Antibody variants against a bacterial reactive intermediate/imine deaminase

Target, bacterial reactive intermediate/imine deaminase: MTTIEHLNSGKILPSTLPFSEAVKVGDTIYLSGQIGNIPGLLTLREGGIAAETGQMMENIRTSLEAHGCTMADLVKCTVFLRDMAEWASFNEVYQTYFEKGRYPARSALGSSGLAFDARVEMECIAVSPPR

Starting antibody Fv, with heavy and light chains each numbered sequentially: VH: EVQLVQSGAEVKKPGSSVKVSCKASGGTFRQSLISWVRQAPGQGLEWMGVIYPHFGFIDYAQKFQGRVTITADESTSTAYMELSSLRSEDTAVYYCARRVGFRASSYRFYWGQGTLVTVSS VL: NFMLTQPHSVSESPGKTVTISCTRSSGSISWRTVQWYQQRPGSAPTTVIYRVDKRPSGVPDRFSGSIDSSSNSASLTISGLKTEDEADYYCQSDDDNSFNMVFGGGTKLTVL

Predicted structure:
């Protein structure tokens, strides 16, 4: 029987928002998009794209760890940038979270705007490791 | 410059409804958290509810759940608060409060001028 | 689900310094931002401090804010008191599980 679990750690954003932090279907975890907010606040990390990306990646790590996964369990990331000109600076931070040769699959695209005027948002899919 | 301009004072009968408007200028309307806060004569500030238009997120204080409706119209940059089944204890000044900016350098809070609602027979 | 407790009133002489406290009943005061609002009689509140210790443009630097984790409180400090500072002051923070505003009960500042 395939189980469906709606997961909310409460560590990053309020759990009263009209979406789950993650949904687990069997061994697959679908994370909602994350942004570079200070955990528990609607305040983005100051310092431009590099600071926002770093905080966003840490928020993703926190969400994964709250649900028994690590960054190494990510298989797909979809990146939304407010301005594609910041892509290279985003990448410099993003790549530090993974081993070379073991990057998740990725799409990256520009947007007309993101929630809370964020510079970057990323949604992810993870596969839970064997017990 | 961010401004919040609310509709004028109202006198209402018990059992009726009131709808107060809050027109915002400056900043991007859909990227604002707009709260409604009231203050009865001689009393402190009492939070009623909030709307964040970008997500369509709305939440109400438990005390007002079922009597308050908060809406927003992005085309006119206006938030609304409607309170139904009015009683004399609903006599208060009703404020909208707007948070704009999501970074420390741009983070700001603004208040409307207030709307006096008097409930009397 | 917490309360913010403020002293009901404080008073001090012109030119002196006053500190108004805002104590959080449960959970850490540092988990959410703290704002301070000034309200003169018959007027709307205005923001004098946001995000613990930041001043909006036009607010004098004699207004300052701080947090003390050991007492689980925030403070508004007004130095060089002027008679125009006589007002009600409210602290506010956000609820842990929502965007709801939680207000302190207010403090009446009298400048004697």
């Amino acid at each position: 029987m395939t189980t469906i679990e709606h997961l909310n750690s409460g560590k990053i954003l309020p759990s009263t928002l009209p979406f789950s932090e993650a949904v687990k279907v069997g061994d697959t975890i679908y994370l909602s998009g994350q942004i570079g907010n200070i955990p528990g606040l609607l305040t983005l990390r100051e310092g431009g794209i590099a600071a926002e990306t770093g905080q966003m990646m840490e928020n993703i790590r926190t969400s994964l760890e709250a649900h028994g996964c690590t960054m190494a369990d990510l298989v797909k990331c979809t990146v939304f940038l407010r301005d594609m000109a910041e892509w290279a600076s985003f990448n410099e931070v993003y790549q530090t979270y993974f081993e070379k040769g073991r990057y998740p699959a990725r799409s990256a695209l520009g947007s007309s705007g993101l929630a809370f005027d964020a510079r970057v948002e990323m949604e992810c899919i993870a596969v839970s490791p064997p017990r | 410059e961010v401004q919040l301009v609310q509709s004028g004072a109202e006198v209402k009968k018990p059992g009726s409804s009131v709808k107060v408007s809050c027109k915002a200028s400056g900043g991007t309307f859909r990227q604002s958290l707009i709260s409604w806060v009231r203050q009865a004569p001689g009393q402190g500030l009492e939070w009623m509810g909030v709307i964040y238009p970008h997500f369509g997120f709305i939440d109400y204080a438990q005390k007002f759940q079922g009597r308050v409706t908060i809406t927003a119209d992005e085309s006119t940059s206006t938030a609304y608060m409607e309170l139904s089944s009015l009683r004399s204890e609903d006599t208060a000044v009703y404020y909208c409060a707007r948070r704009v900016g999501f970074r420390a350098s741009s983070y700001r809070f603004y208040w409307g001028q207030g709307t006096l609602v008097t409930v009397s027979s | 689900n917490f309360m913010l407790t403020q002293p009901h009133s404080v008073s001090e002489s012109p030119g002196k310094t006053v500190t108004i406290s805002c104590t959080r009943s449960s959970g850490s005061i540092s988990w959410r931002t703290v704002q301070w609002y000034q309200q003169r009689p018959g007027s709307a509140p205005t923001t004098v401090i946001y995000r613990v210790d930041k001043r909006p443009s036009g607010v004098p630097d004699r207004f300052s804010g701080s947090i003390d984790s050991s007492s689980n409180s925030a403070s508004l400090t007004i130095s060089g008191l002027k008679t125009e500072d006589e007002a009600d002051y409210y602290c506010q923070s956000d609820d842990d599980n929502s965007f709801n505003m939680v207000f302190g009960g207010g403090t009446k500042l009298t400048v004697l």

All structures and binding outcomes described here were computed, not measured.

Design 1. Heavy p.Arg103Tyr rendered the binder less potent in predicted binding than the starting design. In CDR-H3, the arginine had formed salt bridges with target Glu52 and Asp117, hydrogen-bonded to the Asp117 backbone and rested against target Leu44. The variant could not be placed reliably, but a neutral tyrosine presumably left those acids without a charged partner. The start remained the running best.

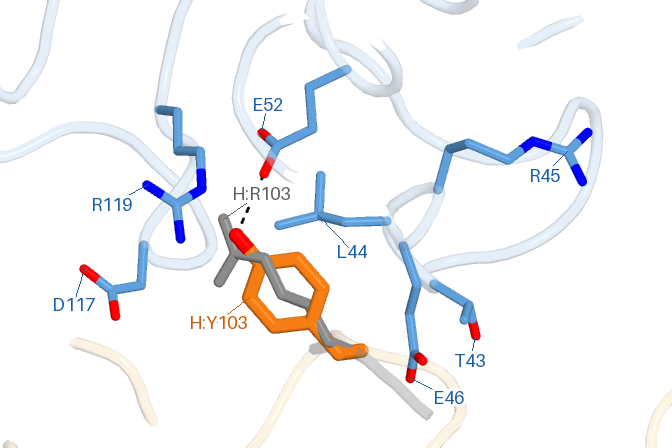
Heavy p.Arg103Tyr, with the old side chain gray, the new one orange, and target residues including Leu44, Glu52 and Asp117 blue. Each close-up shows one of several predicted models, with close polar atoms joined by dashes; only those that persist from model to model count as bonds in the text.

Design 2. Light p.Ser98Leu, on this prediction, made binding far stronger. The CDR-L3 serine had only grazed target Pro14 and Thr16, whereas leucine packed against target Pro14, Gly40, Leu41 and Leu42. Covering this largely nonpolar patch probably explained the gain. Hydrogen bonds also shifted elsewhere, with new ones from heavy Arg99 to target Thr43 and from light Asn97 to target Thr16. This design became the running best.

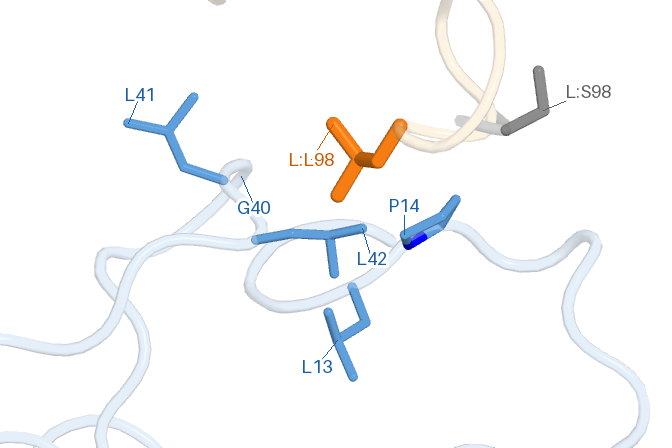
Light p.Ser98Leu near target Pro14, Gly40, Leu41 and Leu42, with the old binder laid onto the new pose.

Design 3. The variant combining heavy p.Phe55Trp and heavy p.Phe102Val was impaired in modelled binding and was dropped. In CDR-H2, tryptophan extended a contact with target Ala115 to include Leu13, Leu17, Phe19 and Phe116. In CDR-H3, valine kept the phenylalanine's target partners, although heavy Arg99 lost its hydrogen bond to the target Leu42 backbone. Wider contact thus did not guarantee a better result, and either replacement could have been responsible.

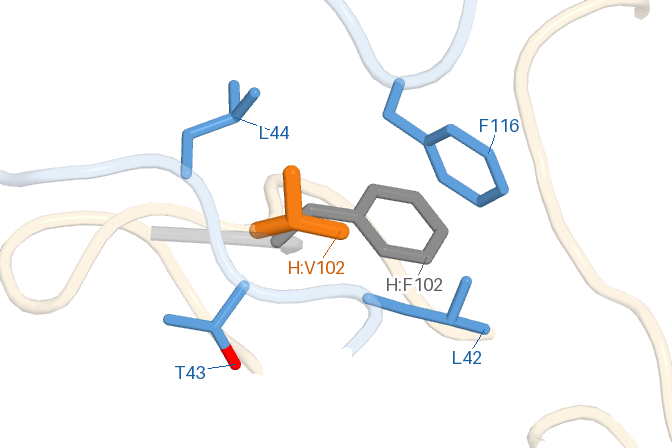
Heavy p.Phe102Val beside target Leu42, Thr43, Leu44 and Phe116.

Design 4. Light p.Leu98Gly with light p.Phe99Leu was predicted to render the binder far less potent. Glycine, having no side chain, gave up the packing against target Pro14, Gly40 and Leu41 and scarcely reached Leu42. Next door, the new leucine kept target Leu42 but lost Phe116. Shrinking both CDR-L3 residues probably uncovered too much nonpolar surface, and the running best stood.

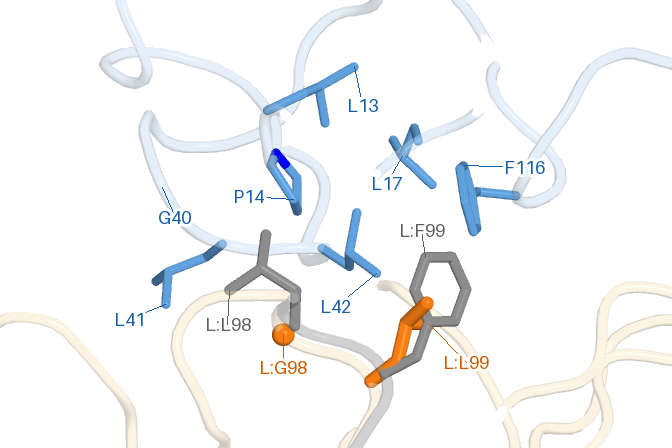
Light p.Leu98Gly and p.Phe99Leu with target Pro14, Gly40, Leu41, Leu42 and Phe116.

Design 5. Heavy p.Arg99Ile with light p.Thr33Met made computed binding far weaker. The CDR-H3 arginine had hydrogen-bonded to target Thr43 and the Leu42 backbone, while the CDR-L1 threonine had lain against target Leu41. No dependable structure emerged for the variant. An isoleucine side chain cannot donate hydrogen bonds, which offered one explanation, but the methionine's share was unknown. Neither was kept.

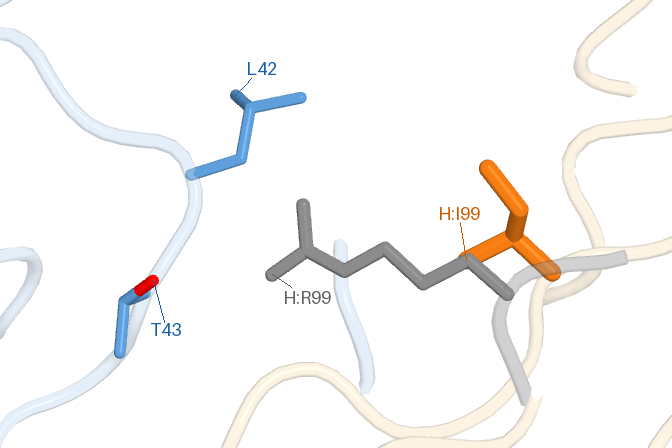
Heavy p.Arg99Ile beside target Leu42 and Thr43.

Design 6. Binding-wise, the variant with light p.Thr33Glu and light p.Leu98Pro was predicted to be improved. Glutamate preserved the contact with target Leu41 and added a hydrogen bond to target Thr43. Proline's nonpolar ring covered the same patch as leucine had, target Pro14, Gly40, Leu41 and Leu42. Heavy Gln31 also gained hydrogen bonds to the backbone of target Leu114 and Phe116, while light Asn97 lost its bond to target Thr16. Extra polar contacts with packing preserved may have helped, though neither replacement was tested alone. Both entered the running best.

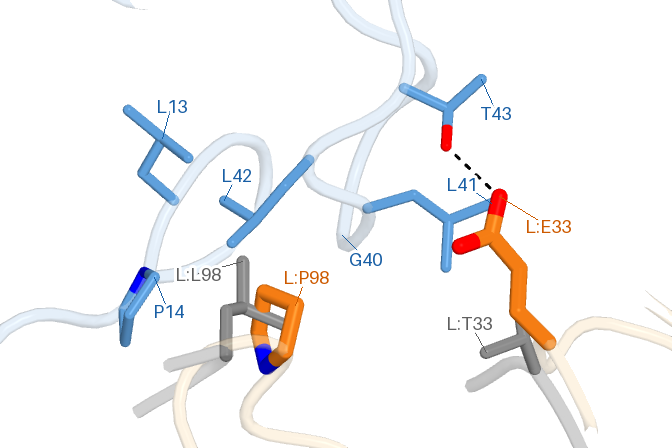
Light p.Leu98Pro and p.Thr33Glu with target Pro14, Gly40, Leu41, Leu42 and Thr43.

Design 7. Heavy p.Leu33Met with heavy p.Phe55Thr left the binder far less potent in the prediction, and both were discarded. The CDR-H1 leucine had only brushed target Leu42, but the phenylalanine had sat against target Leu17, Phe19, Ala115 and Phe116. The variant's placement was uncertain. A small, polar threonine would plausibly suit that hydrophobic cluster poorly, although the methionine could also have contributed.

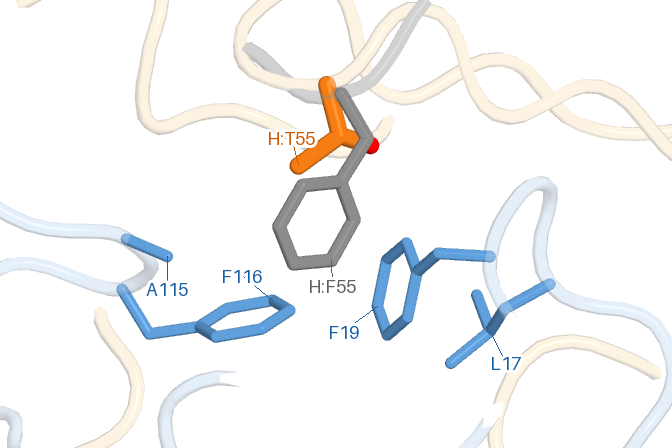
Heavy p.Phe55Thr laid onto the earlier design's pose, near target Leu17, Phe19, Ala115 and Phe116.

Design 8. Light p.Pro98Ala with light p.Phe99Leu, on this prediction, made binding far weaker. Alanine made only glancing contact with target Gly40 and Leu42. Leucine retained target Leu42 but lost the phenylalanine's reach to Pro14, Leu17 and Phe116, and light Arg32 lost its hydrogen bond to the target Gly40 backbone. As in design 4, this pair of positions appeared to need nonpolar bulk. The running best was unchanged.

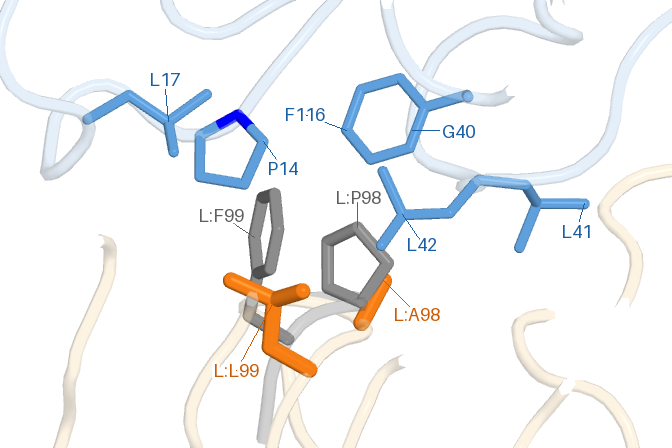
Light p.Phe99Leu and p.Pro98Ala with target Pro14, Leu17, Gly40, Leu42 and Phe116.

Design 9. The variant carrying heavy p.Ser105Arg and light p.Arg32Thr showed impaired predicted binding and was set aside. The CDR-H3 serine had hydrogen-bonded to target Glu46, which arginine hardly touched despite its opposite charge. In CDR-L1, the shorter threonine lost the bond to the target Gly40 backbone and merely skimmed Leu41. New hydrogen bonds elsewhere, to target Ala115 and Thr16, apparently did not make up for these losses.

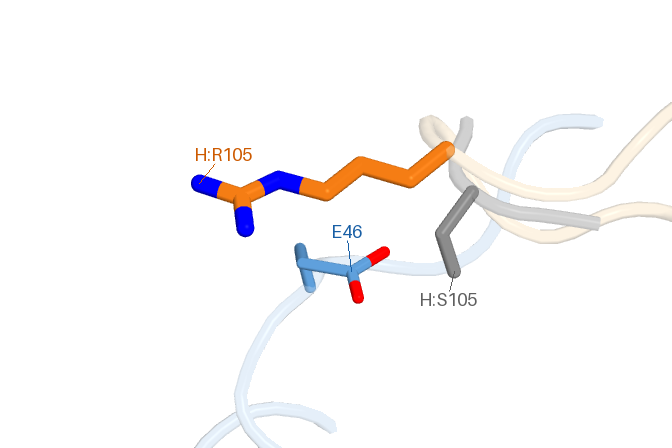
Heavy p.Ser105Arg beside target Glu46.

Design 10. Heavy p.His54Phe rendered the binder more potent in modelled binding. The CDR-H2 histidine had packed only against target Ala115, whereas phenylalanine lay along target Gly113, Leu114 and Ala115. A larger, less polar ring probably matched this uncharged stretch of loop better. Light Asn97 also regained its hydrogen bond to target Thr16. The replacement was carried into the running best.

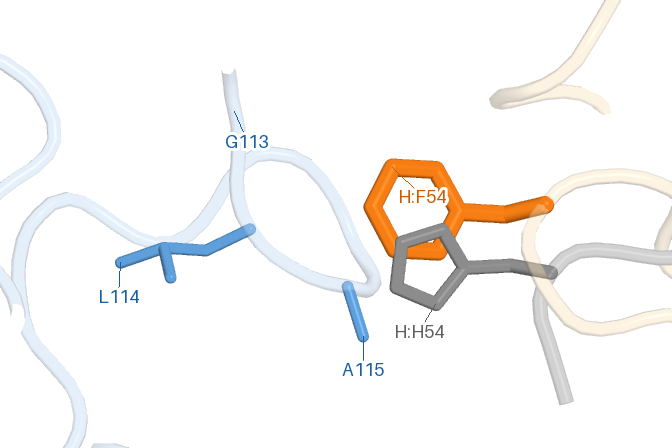
Heavy p.His54Phe alongside target Gly113, Leu114 and Ala115.

Design 11. Heavy p.Ala104Glu with heavy p.Ser105Asp was predicted to make binding far weaker. Both original CDR-H3 residues had hydrogen-bonded to target Glu46, the alanine through its backbone. Glutamate added contacts, including packing against target Ile38 and a salt bridge with target Arg45, but aspartate exchanged the serine's bond for a negative charge beside Glu46. Heavy Phe57 also lost target Leu17 and Pro18, and heavy Arg99 its bond to target Thr43. Repulsion and these wider losses may have outweighed the gains, and the pair was rejected.

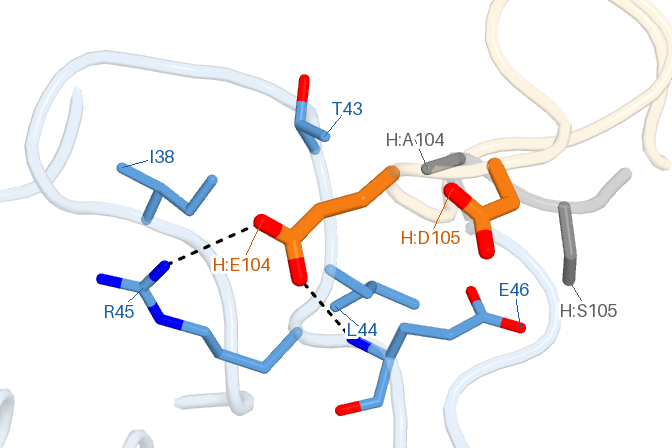
Heavy p.Ala104Glu and p.Ser105Asp with target Ile38, Thr43, Leu44, Arg45 and Glu46.

Design 12. Binding-wise, the heavy p.Arg103Asp variant was computed to be severely impaired and was not kept. Its pose was unreliable, but an acid in the arginine's place would be expected to repel target Glu52 and Asp117. Together with design 1, this suggested that the site preferred a positive charge, even with target Arg82 and Arg119 nearby.

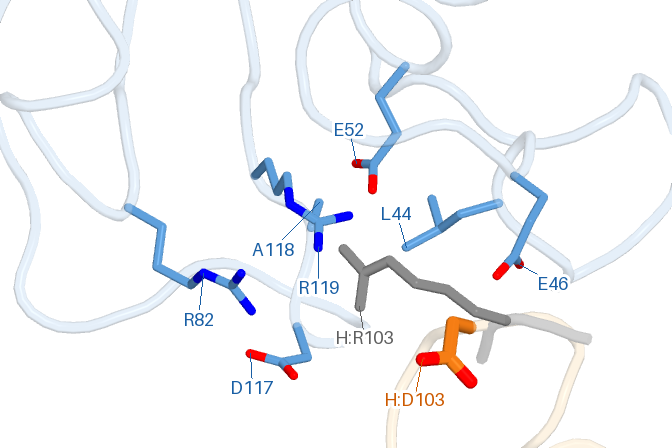
Heavy p.Arg103Asp laid onto the earlier design's pose, near target Glu52, Arg82, Asp117 and Arg119.

Design 13. Heavy p.Arg99Ser rendered the binder far less potent in the prediction, so arginine stayed. No trustworthy complex was obtained. Serine can donate a hydrogen bond, but was probably too short to reach target Thr43 and the Leu42 backbone as arginine had. Unlike design 5, this design isolated the cost of replacing that arginine.

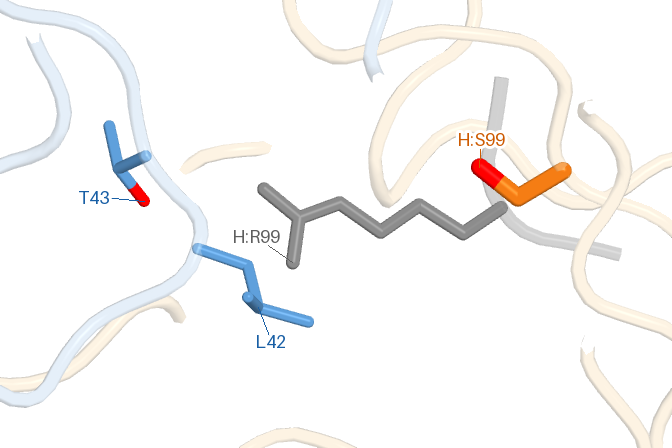
Heavy p.Arg99Ser beside target Leu42 and Thr43.

Design 14. Heavy p.Phe102Asn, on this prediction, made binding far weaker and was discarded. Asparagine kept the backbone-to-backbone hydrogen bond with target Leu44 and still touched Leu44 and Phe116, but lost target Leu42. Neighbouring heavy Arg103 also lost its salt bridge with target Asp117. A small polar amide was probably a poor substitute for a ring among these hydrophobic side chains.

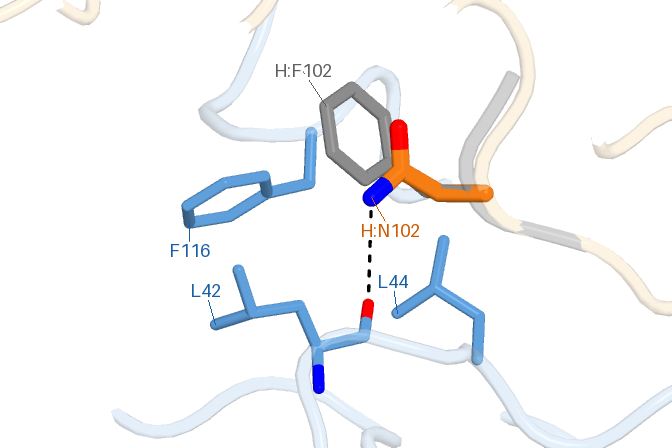
Heavy p.Phe102Asn among target Leu42, Leu44 and Phe116.

Design 15. The heavy p.Phe102Leu variant was greatly impaired in predicted binding, leaving the running best in place. Leucine kept the packing against target Leu42, Leu44 and Phe116 and the backbone bond, so its own contacts did not explain the result. Elsewhere, hydrogen bonds to target Thr16, Thr43 and Glu46 disappeared, although light Arg51 gained a salt bridge with Glu46. With designs 3 and 14, this suggested that the flat aromatic shape mattered beyond hydrophobicity alone.

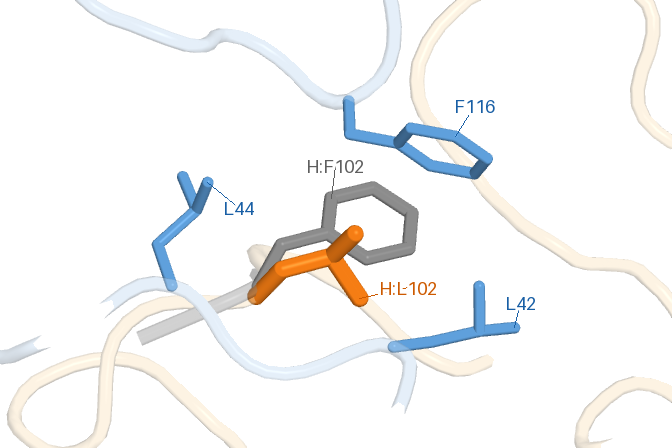
Heavy p.Phe102Leu among target Leu42, Leu44 and Phe116.

Design 10 was the best overall, with far better predicted binding than the start. It differed from the start by heavy p.His54Phe, light p.Thr33Glu and light p.Ser98Pro.

Final sequence: VH: EVQLVQSGAEVKKPGSSVKVSCKASGGTFRQSLISWVRQAPGQGLEWMGVIYPFFGFIDYAQKFQGRVTITADESTSTAYMELSSLRSEDTAVYYCARRVGFRASSYRFYWGQGTLVTVSS VL: NFMLTQPHSVSESPGKTVTISCTRSSGSISWREVQWYQQRPGSAPTTVIYRVDKRPSGVPDRFSGSIDSSSNSASLTISGLKTEDEADYYCQSDDDNPFNMVFGGGTKLTVL

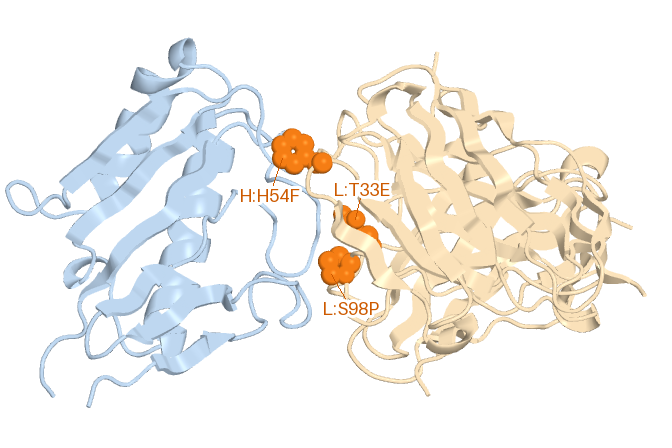
The whole final complex, with the target pale blue, the binder pale orange and the side chains that differ from the start as orange spheres.

The predictions favored a binder that gripped the target's loops with nonpolar packing and well-placed hydrogen bonds. In CDR-H3, they favored a long hydrogen-bond donor at heavy Arg99 for target Leu42 and Thr43, an aromatic ring at heavy Phe102 for target Leu42, Leu44 and Phe116, and a positive charge at heavy Arg103 for target Glu52 and Asp117. Around that core, they favored heavy Phe54 along target Gly113 to Ala115, and leucine or proline at light position 98 against target Pro14, Leu41 and Leu42.

Paired replacements gave less direct support to phenylalanines at heavy position 55 and light position 99, and to the hydrogen bonds of light Arg32, light Glu33 and heavy Ser105. The predictions argued against shrinking the CDR-L3 pair, replacing heavy Arg99, Phe102 or Arg103, and placing acids beside target Glu46, even when a variant appeared to touch more of the target.